# Shaping a minibinder against a polyketide cyclase

Target, a polyketide cyclase from Ectothiorhodospiraceae: MVLGNQPVVGEAATTIHRPVESVFRFIADEFETNYPRWSPEVIELKVLSAGALDCDWFARQTRVDHGHKTTSTFRVVDIQRPNWIVFSGVSAEFMCTYALDHIGASSENARLRFRFEFPRLELRMRPFRKLIQTSVQEGAERTVYNLKGLVEQADASAAP

Starting binder, 63 residues: MVLYTKEERKEFGWSDEYYLEEVRKSLKIVSKFEKMAENSNLSERQKKIIYWLLGFIFSPEKR

A model of the two together, with the target as the first chain:
Amino acid sequence: MVLGNQPVVGEAATTIHRPVESVFRFIADEFETNYPRWSPEVIELKVLSAGALDCDWFARQTRVDHGHKTTSTFRVVDIQRPNWIVFSGVSAEFMCTYALDHIGASSENARLRFRFEFPRLELRMRPFRKLIQTSVQEGAERTVYNLKGLVEQADASAAP
Amino acid sequence: MVLYTKEERKEFGWSDEYYLEEVRKSLKIVSKFEKMAENSNLSERQKKIIYWLLGFIFSPEKR
Repeated sequence: MVLGNQPVVGEAATTIHRPVESVFRFIADEFETNYPRWSPEVIELKVLSAGALDCDWFARQTRVDHGHKTTSTFRVVDIQRPNWIVFSGVSAEFMCTYALDHIGASSENARLRFRFEFPRLELRMRPFRKLIQTSVQEGAERTVYNLKGLVEQADASAAP
Repeated sequence: MVLYTKEERKEFGWSDEYYLEEVRKSLKIVSKFEKMAENSNLSERQKKIIYWLLGFIFSPEKR
């Protein structure tokens, strides 16, 4: 079935009433501190690379999802400050993209786009595709919703 | 067991209504998965992957 071979994709966007640079700092530059805050399913995050966040920066996460604990490693595969960062899984080749654009004439607003992609469901998993696609899309929407809340509240007193 | 505490939901800016709707969606999706999976040939690894992909919807079981 052709649909069974397509990636599972979740995409969402939101307006965050903070400058692009502030949002990018929260998501990328402060990733180690902040990632478990917008994804509380992460119960442990261990940075494996030395130095500043850049391509080939590796981390290992332990997540609990619906009571099931997993540990996996991922890396930064692309970054362009302050506009995007892309993570990819090492064993499971998922991709996560956080992209930011300036919005309007003022420097006070950012458009955050989030994309999650899981490249291919294994044959036995394909009967669950519609359920998985629904969940991944709702998760993408929740991700941008959580990030908007955190960034707007965390940076309430911070002026560039 | 509550997946997100009241303090965490407040930090996100979630209303109680938003929280209850997210819980409802999560329970519906997980219940449907488990019913479908009762007669499936999924390996334990494949189940973990599916639970992870479903995990964009939180579970009340624990954190």

The target's site combines strand residues such as Phe116 and Phe118, a hydrophobic stretch from Met125 to Ile132, and a polar rim including Glu41, His66, Glu122 and Arg142. All structures and binding outcomes here are computed predictions, and none comes from an assay.

Each round makes one edit to the working design, the best binder so far.

## Helix 3 and the target's hydrophobic surface

Problem 1. Is it true that Leu53Trp, in helix 3, leaves predicted binding unaffected?

Solution. No, predicted binding drops sharply. Leu53 packs against the target's Phe116, Phe118, Ile132 and Val136, while tryptophan keeps only Phe118 and Ile132. The large ring probably fits poorly here. Leucine stays.

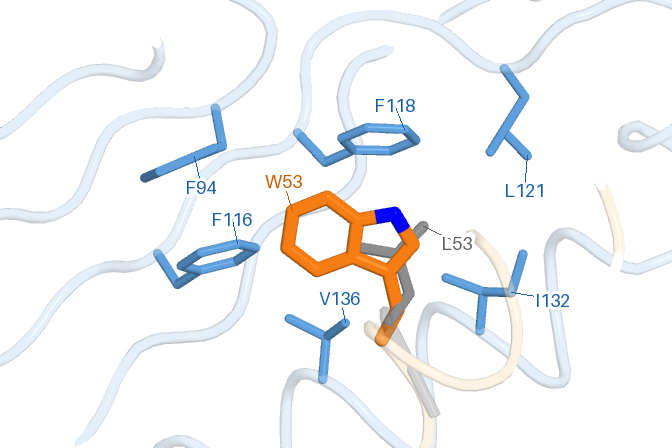
Leu53Trp near target Phe116, Phe118, Ile132 and Val136, with the old side chain gray, the new one orange and target residues blue. Only one of the repeated predictions is pictured each time, with dashes for its possible hydrogen bonds; the text goes by what most predictions agree on, which may be fewer bonds.

Problem 2. Is the helix 3 variant Ile57Gly predicted to bind less or more avidly than the working design?

Solution. More avidly, in the model. Neither residue makes much contact, but with glycine the binder's Phe56, Phe58 and Ser59 gain contacts with target Phe114, Arg142 and Glu41, respectively. Removing the side chain may let the helix settle closer. Gly57 is carried forward.

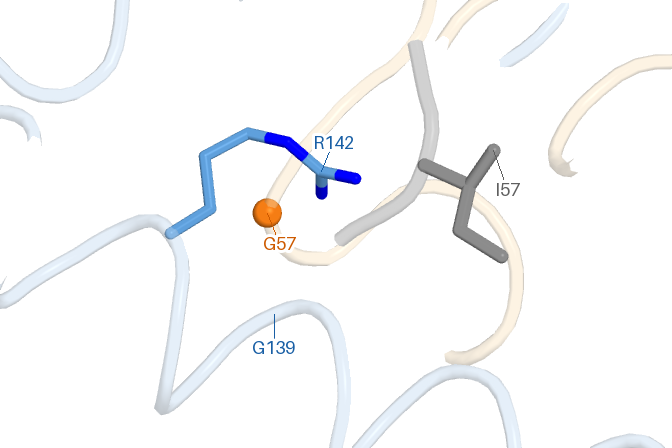
Ile57Gly near target Gly139 and Arg142, with the old binder laid onto the new pose.

## Helix 2 and the N-terminal region

Problem 3. Would Ala37Leu, in helix 2, improve our candidate?

Solution. No, it is a large predicted setback. Both residues touch the target's Phe128, but the binder's Leu54 loses its backbone hydrogen bond to target His66. Extra bulk may disturb how the helices sit together. Alanine stays.

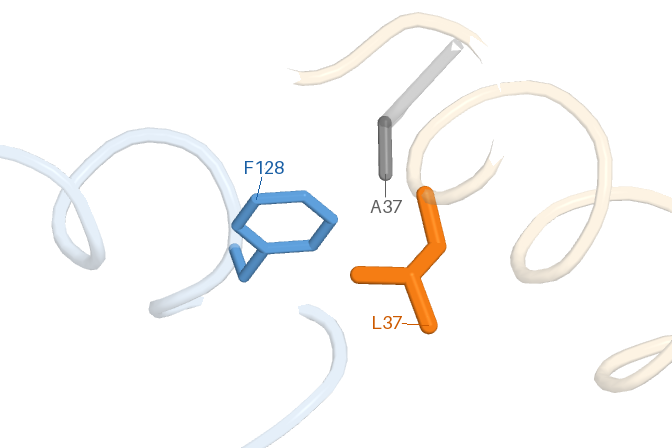
Ala37Leu beside target Phe128.

Problem 4. What is the expected outcome of Phe12Arg, in helix 1?

Solution. Binding is likely comparable. Phenylalanine packs against the target's Arg37, Pro40, Asn146 and Leu150. Arginine keeps Leu150 and hydrogen-bonds to the Arg37 backbone, perhaps offsetting the lost packing. The edit is not kept.

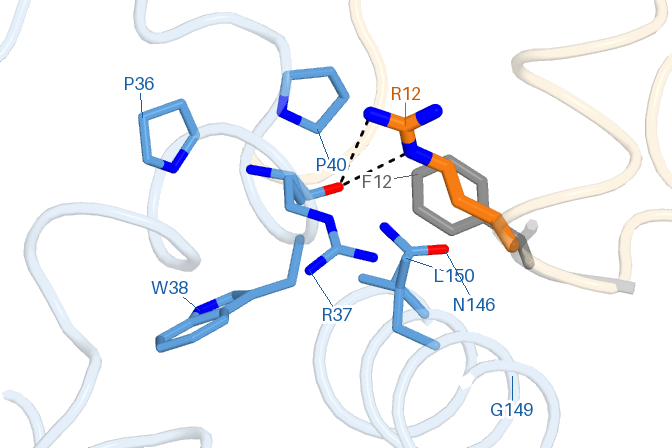
Phe12Arg among target Arg37, Pro40, Asn146 and Leu150.

Problem 5. Does Met36Phe, in helix 2, lose or gain predicted affinity?

Solution. Neither, in the model. Both side chains rest on the target's Phe128, and an aromatic partner apparently offers nothing beyond methionine, which stays.

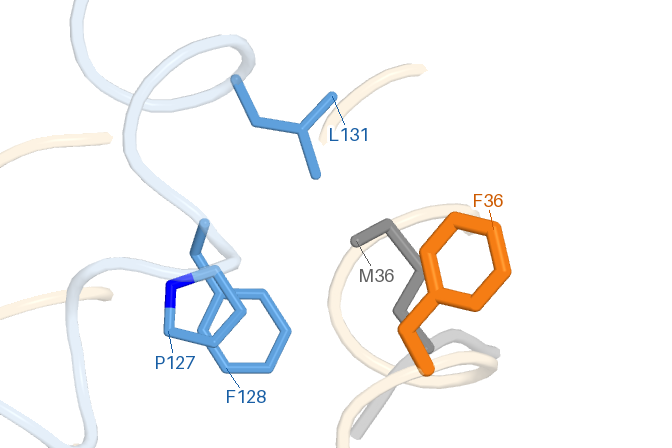
Met36Phe near target Pro127, Phe128 and Leu131.

Problem 6. Is it true that Tyr4Gln, in the N-terminal loop, leaves predicted binding unaffected?

Solution. Yes, essentially. Like tyrosine, glutamine lies against the target's Pro40 and hydrogen-bonds to its Glu41, so the ring seems dispensable. The working design is unchanged.

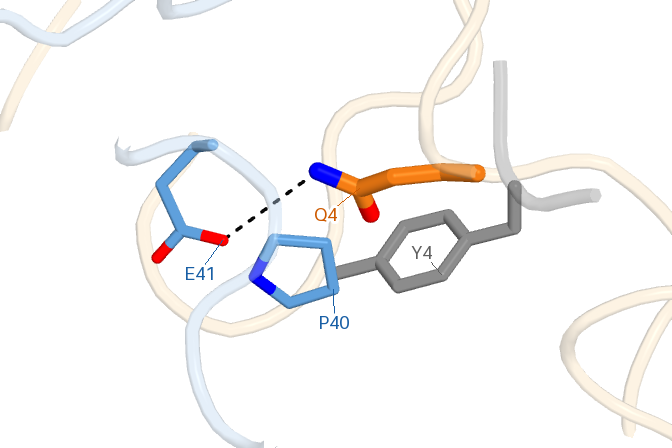
Tyr4Gln beside target Pro40 and Glu41.

Problem 7. Is the helix 2 variant Lys32Thr expected to bind less or more avidly?

Solution. About equally avidly, by prediction. Threonine preserves lysine's contact with the target's Leu131, suggesting that neither length nor charge is needed. Lysine stays.

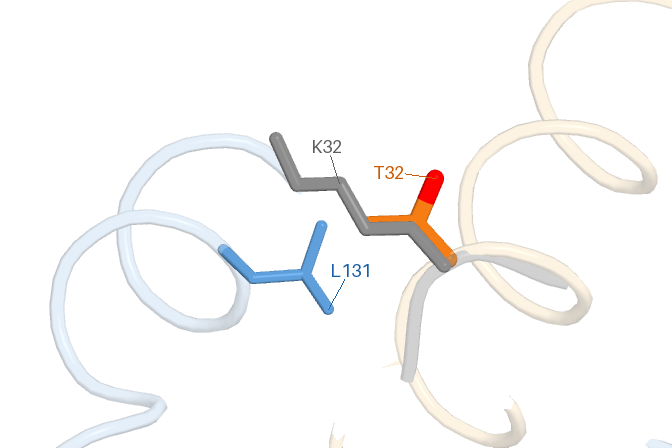
Lys32Thr beside target Leu131.

Problem 8. Would swapping in Glu22Arg, also in helix 2, improve our candidate?

Solution. No, the prediction is a lateral change. A salt bridge to the target's Arg142 gives way to one with its Glu138. With both charges nearby, either partner seems to serve. Glutamate stays.

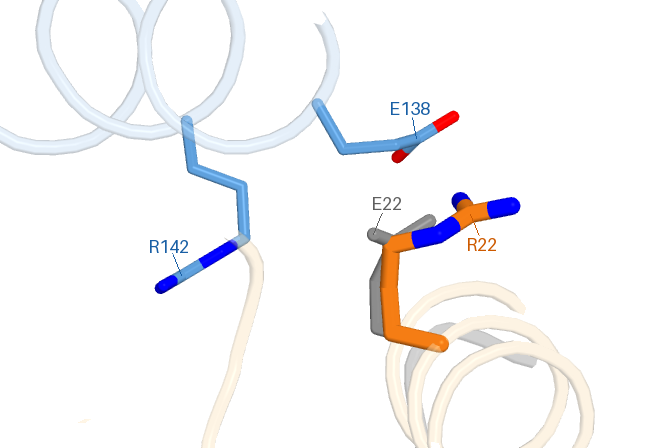
Glu22Arg near target Glu138 and Arg142.

Problem 9. What binding outcome is expected from Lys32Glu?

Solution. Likely comparable to the working design. Glutamate also touches the target's Leu131, presumably through its side-chain carbons, so charge appears unimportant here. The edit is set aside.

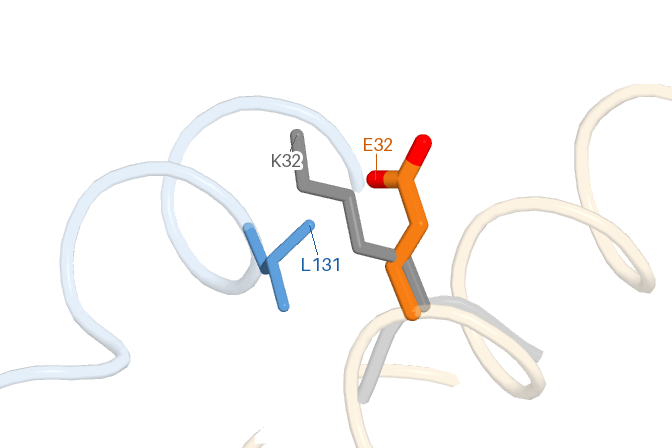
Lys32Glu beside target Leu131.

## Where helices 2 and 3 meet the target

Problem 10. Does Phe56Leu, in helix 3, lose or gain predicted affinity?

Solution. It gains predicted affinity. Phenylalanine touches the target's Phe114, Phe116 and Gly139, and leucine only Phe116. However, the pose shifts: the binder's Ser26 hydrogen-bonds to target His66, Phe58 packs against that histidine, and Gly57 forms a backbone hydrogen bond with target Ser135. The smaller residue may permit this seating. Leu56 joins Gly57 in the working design.

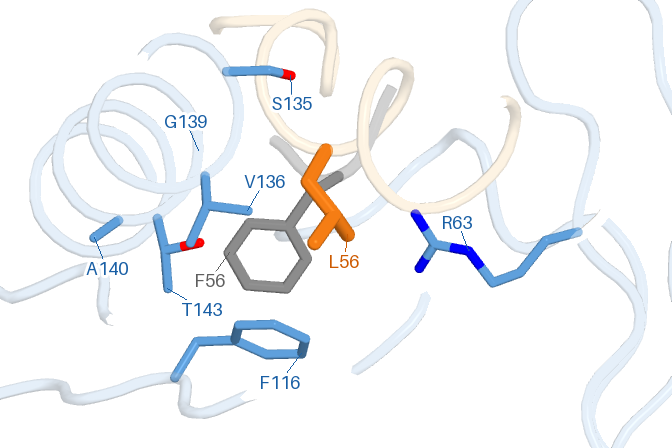
Phe56Leu near target Phe116, Ser135, Val136 and Gly139.

Problem 11. Is it true that Trp52Leu, in helix 3, leaves predicted binding unaffected?

Solution. No, modelled binding falls steeply. Tryptophan spans the target's Arg63, Phe94, Phe116 and Phe118. Leucine reaches only Arg63, and the binder shifts. The broad ring is probably needed to engage this aromatic cluster, and it stays.

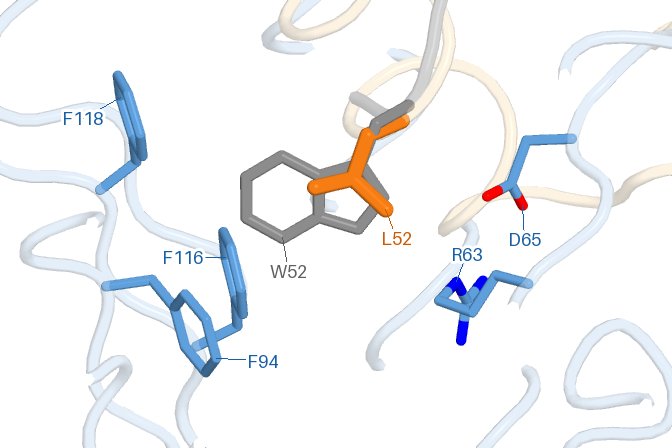
Trp52Leu among target Arg63, Phe94, Phe116 and Phe118.

Problem 12. Is the helix 2 variant Val30Ser predicted to bind less or more avidly?

Solution. Less avidly, in the model. Serine still touches the target's His66, but the pose changes and the binder's Ser26 and Phe58 lose that histidine. Valine's nonpolar branch may steady the arrangement, and it is retained.

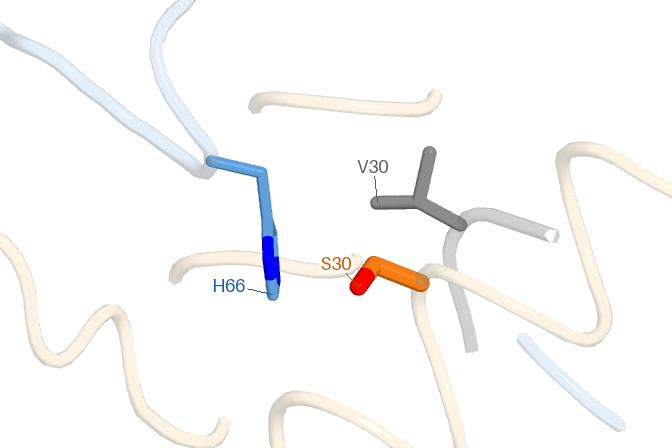
Val30Ser beside target His66.

Problem 13. Would Gln46Lys, early in helix 3, improve our candidate?

Solution. No, it is a major predicted setback. Glutamine hydrogen-bonds to the target's Glu122 and packs against its Met125. Lysine might in principle pair with that glutamate, but the variant cannot be placed reliably, so the cause is uncertain. Glutamine stays.

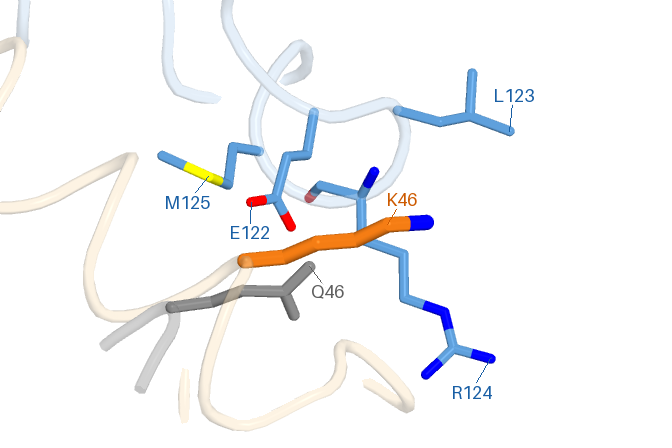
Gln46Lys near target Glu122 and Met125, with the variant laid onto the earlier design's pose.

## Helix 3 and the chain ends

Problem 14. What is the expected outcome of Pro60Ile, in the C-terminal loop?

Solution. Binding is likely impaired. Proline packs against the target's Pro40 and Glu41, with a backbone hydrogen bond to its Asn146. In the shifted pose, isoleucine's backbone bonds to target His66 instead. Proline's rigidity may hold the tail in place, and it stays.

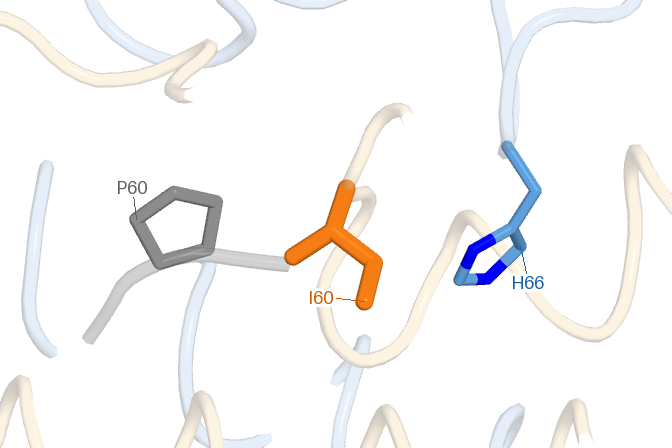
Pro60Ile near target His66, with the old binder laid onto the new pose.

Problem 15. Does Ile50Tyr, in helix 3, lose or gain predicted affinity?

Solution. It loses a great deal, by prediction. Tyrosine keeps isoleucine's contacts with the target's Met125, Phe128 and Ile132, and adds a hydrogen bond to the Met125 backbone. Yet the binder moves, and its Asn41 and Leu42 lose packing on target Arg124 and Met125, respectively. The ring is probably too bulky. Isoleucine stays.

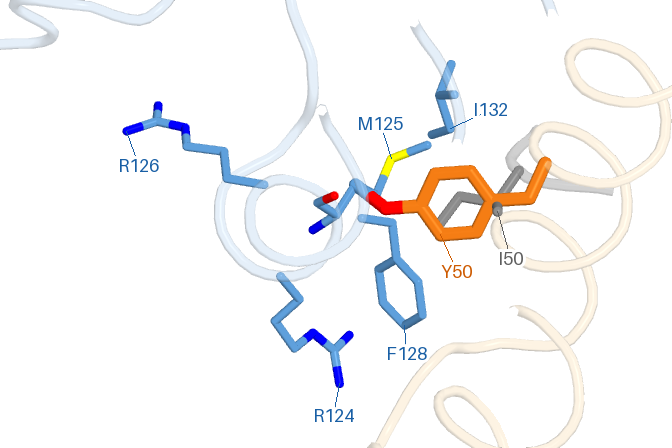
Ile50Tyr among target Met125, Phe128 and Ile132.

Problem 16. Is it true that Gly57Leu leaves predicted binding unaffected?

Solution. No, computed binding drops sharply. Leucine packs against the target's Gly139, Arg142 and Thr143, but glycine's backbone hydrogen bonds to target Ser135 and Arg142 disappear as the pose shifts. Like the original isoleucine, leucine seems to obstruct a close approach. Glycine stays.

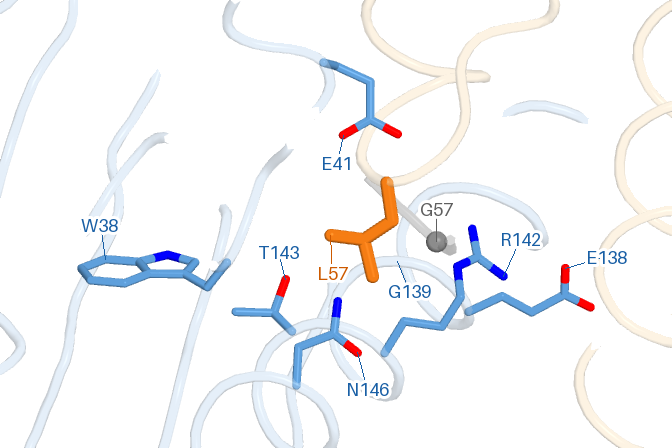
Gly57Leu near target Gly139, Arg142 and Thr143, with the old binder laid onto the new pose.

Problem 17. Is the helix 3 variant Leu54Met expected to bind less or more avidly?

Solution. Less avidly, by prediction. In a shifted pose, methionine keeps the backbone hydrogen bond to the target's His66, but merely touches its Ser135 rather than bonding to it, and leaves Leu131 and Ile132. Branched leucine probably fits that hydrophobic pair better, and it remains.

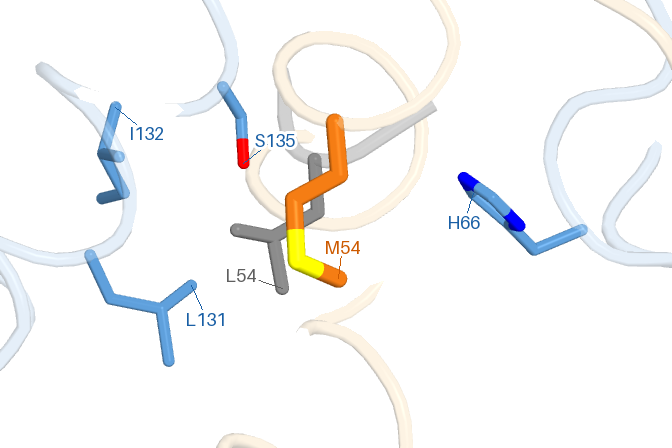
Leu54Met near target His66, Leu131, Ile132 and Ser135.

Problem 18. Would Phe58Asn, at the end of helix 3, improve our candidate?

Solution. No, it is a predicted setback. Phenylalanine lies against the target's His66, whereas asparagine touches its Arg142, and the binder's Ser26 also loses His66. Ring-to-ring packing may secure this edge. Phenylalanine stays.

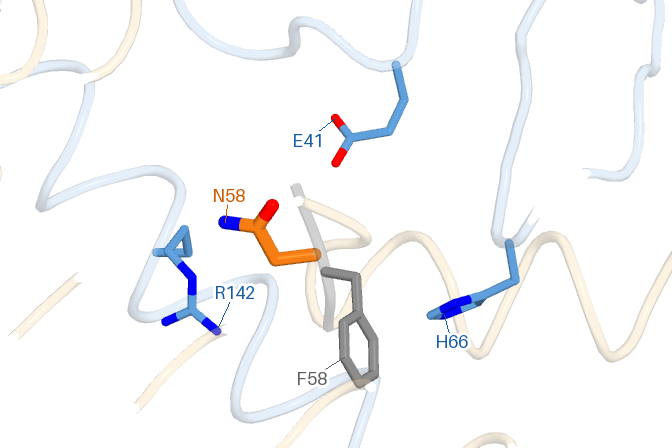
Phe58Asn near target Glu41, His66 and Arg142.

Problem 19. What binding outcome is expected from Tyr4Leu, in the N-terminal loop?

Solution. Likely much impaired. Tyrosine now only grazes the target's Glu41, while leucine packs against its Pro40. The binder's Phe58 and Ser59 lose contacts with target His66, Glu41 and Arg142. Local contacts do not explain so large a drop, especially as glutamine is tolerated in the earlier pose. Tyrosine stays.

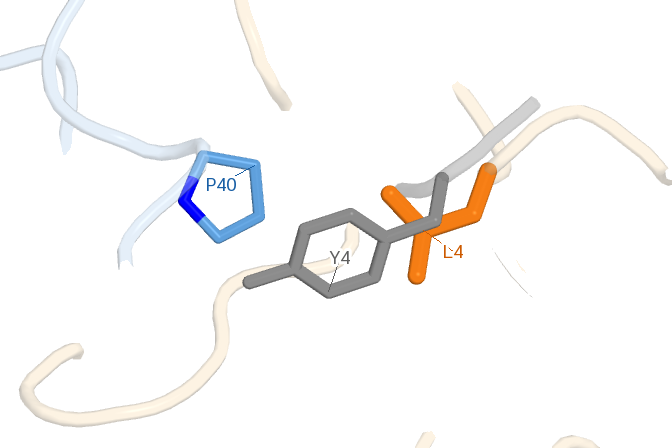
Tyr4Leu beside target Pro40, with the old binder laid onto the new pose.

## The whole interface

The best design carries Phe56Leu and Ile57Gly. It is predicted to bind far better than the starting binder, with a confidently modelled interface.

Final sequence: MVLYTKEERKEFGWSDEYYLEEVRKSLKIVSKFEKMAENSNLSERQKKIIYWLLGLGFSPEKR

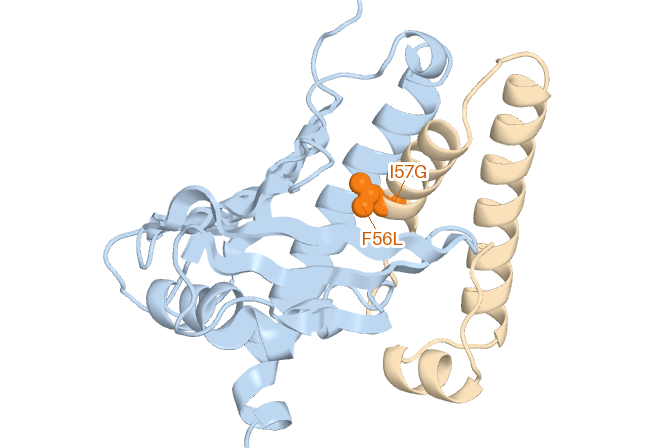
The final complex, with the target pale blue, the binder pale orange and side chains that differ from the start as orange spheres.

The predictions favor a binder anchored by helix 3. They prefer a broad aromatic, Trp52, against the target's Phe94, Phe116 and Phe118, and branched aliphatic residues at binder positions 50, 53 and 54 against the surface around target Ile132. Further along, smaller side chains do better: leucine at 56 and glycine at 57, whose backbone bonds to target Ser135 and Arg142.

Around the edge, they favor the binder's Val30 and Phe58 against target His66, Ala37 against target Phe128, Gln46 beside target Glu122, and Pro60 against target Pro40. Binder positions 12, 22, 32 and 36 tolerate the substitutions tried, though only in the earlier pose.

The models argue against extra bulk at binder positions 37, 50, 53 and 57, a smaller residue at 52, lysine at 46 and leucine at 4. A new local contact is a poor guide when the rest of the binder loses its fit.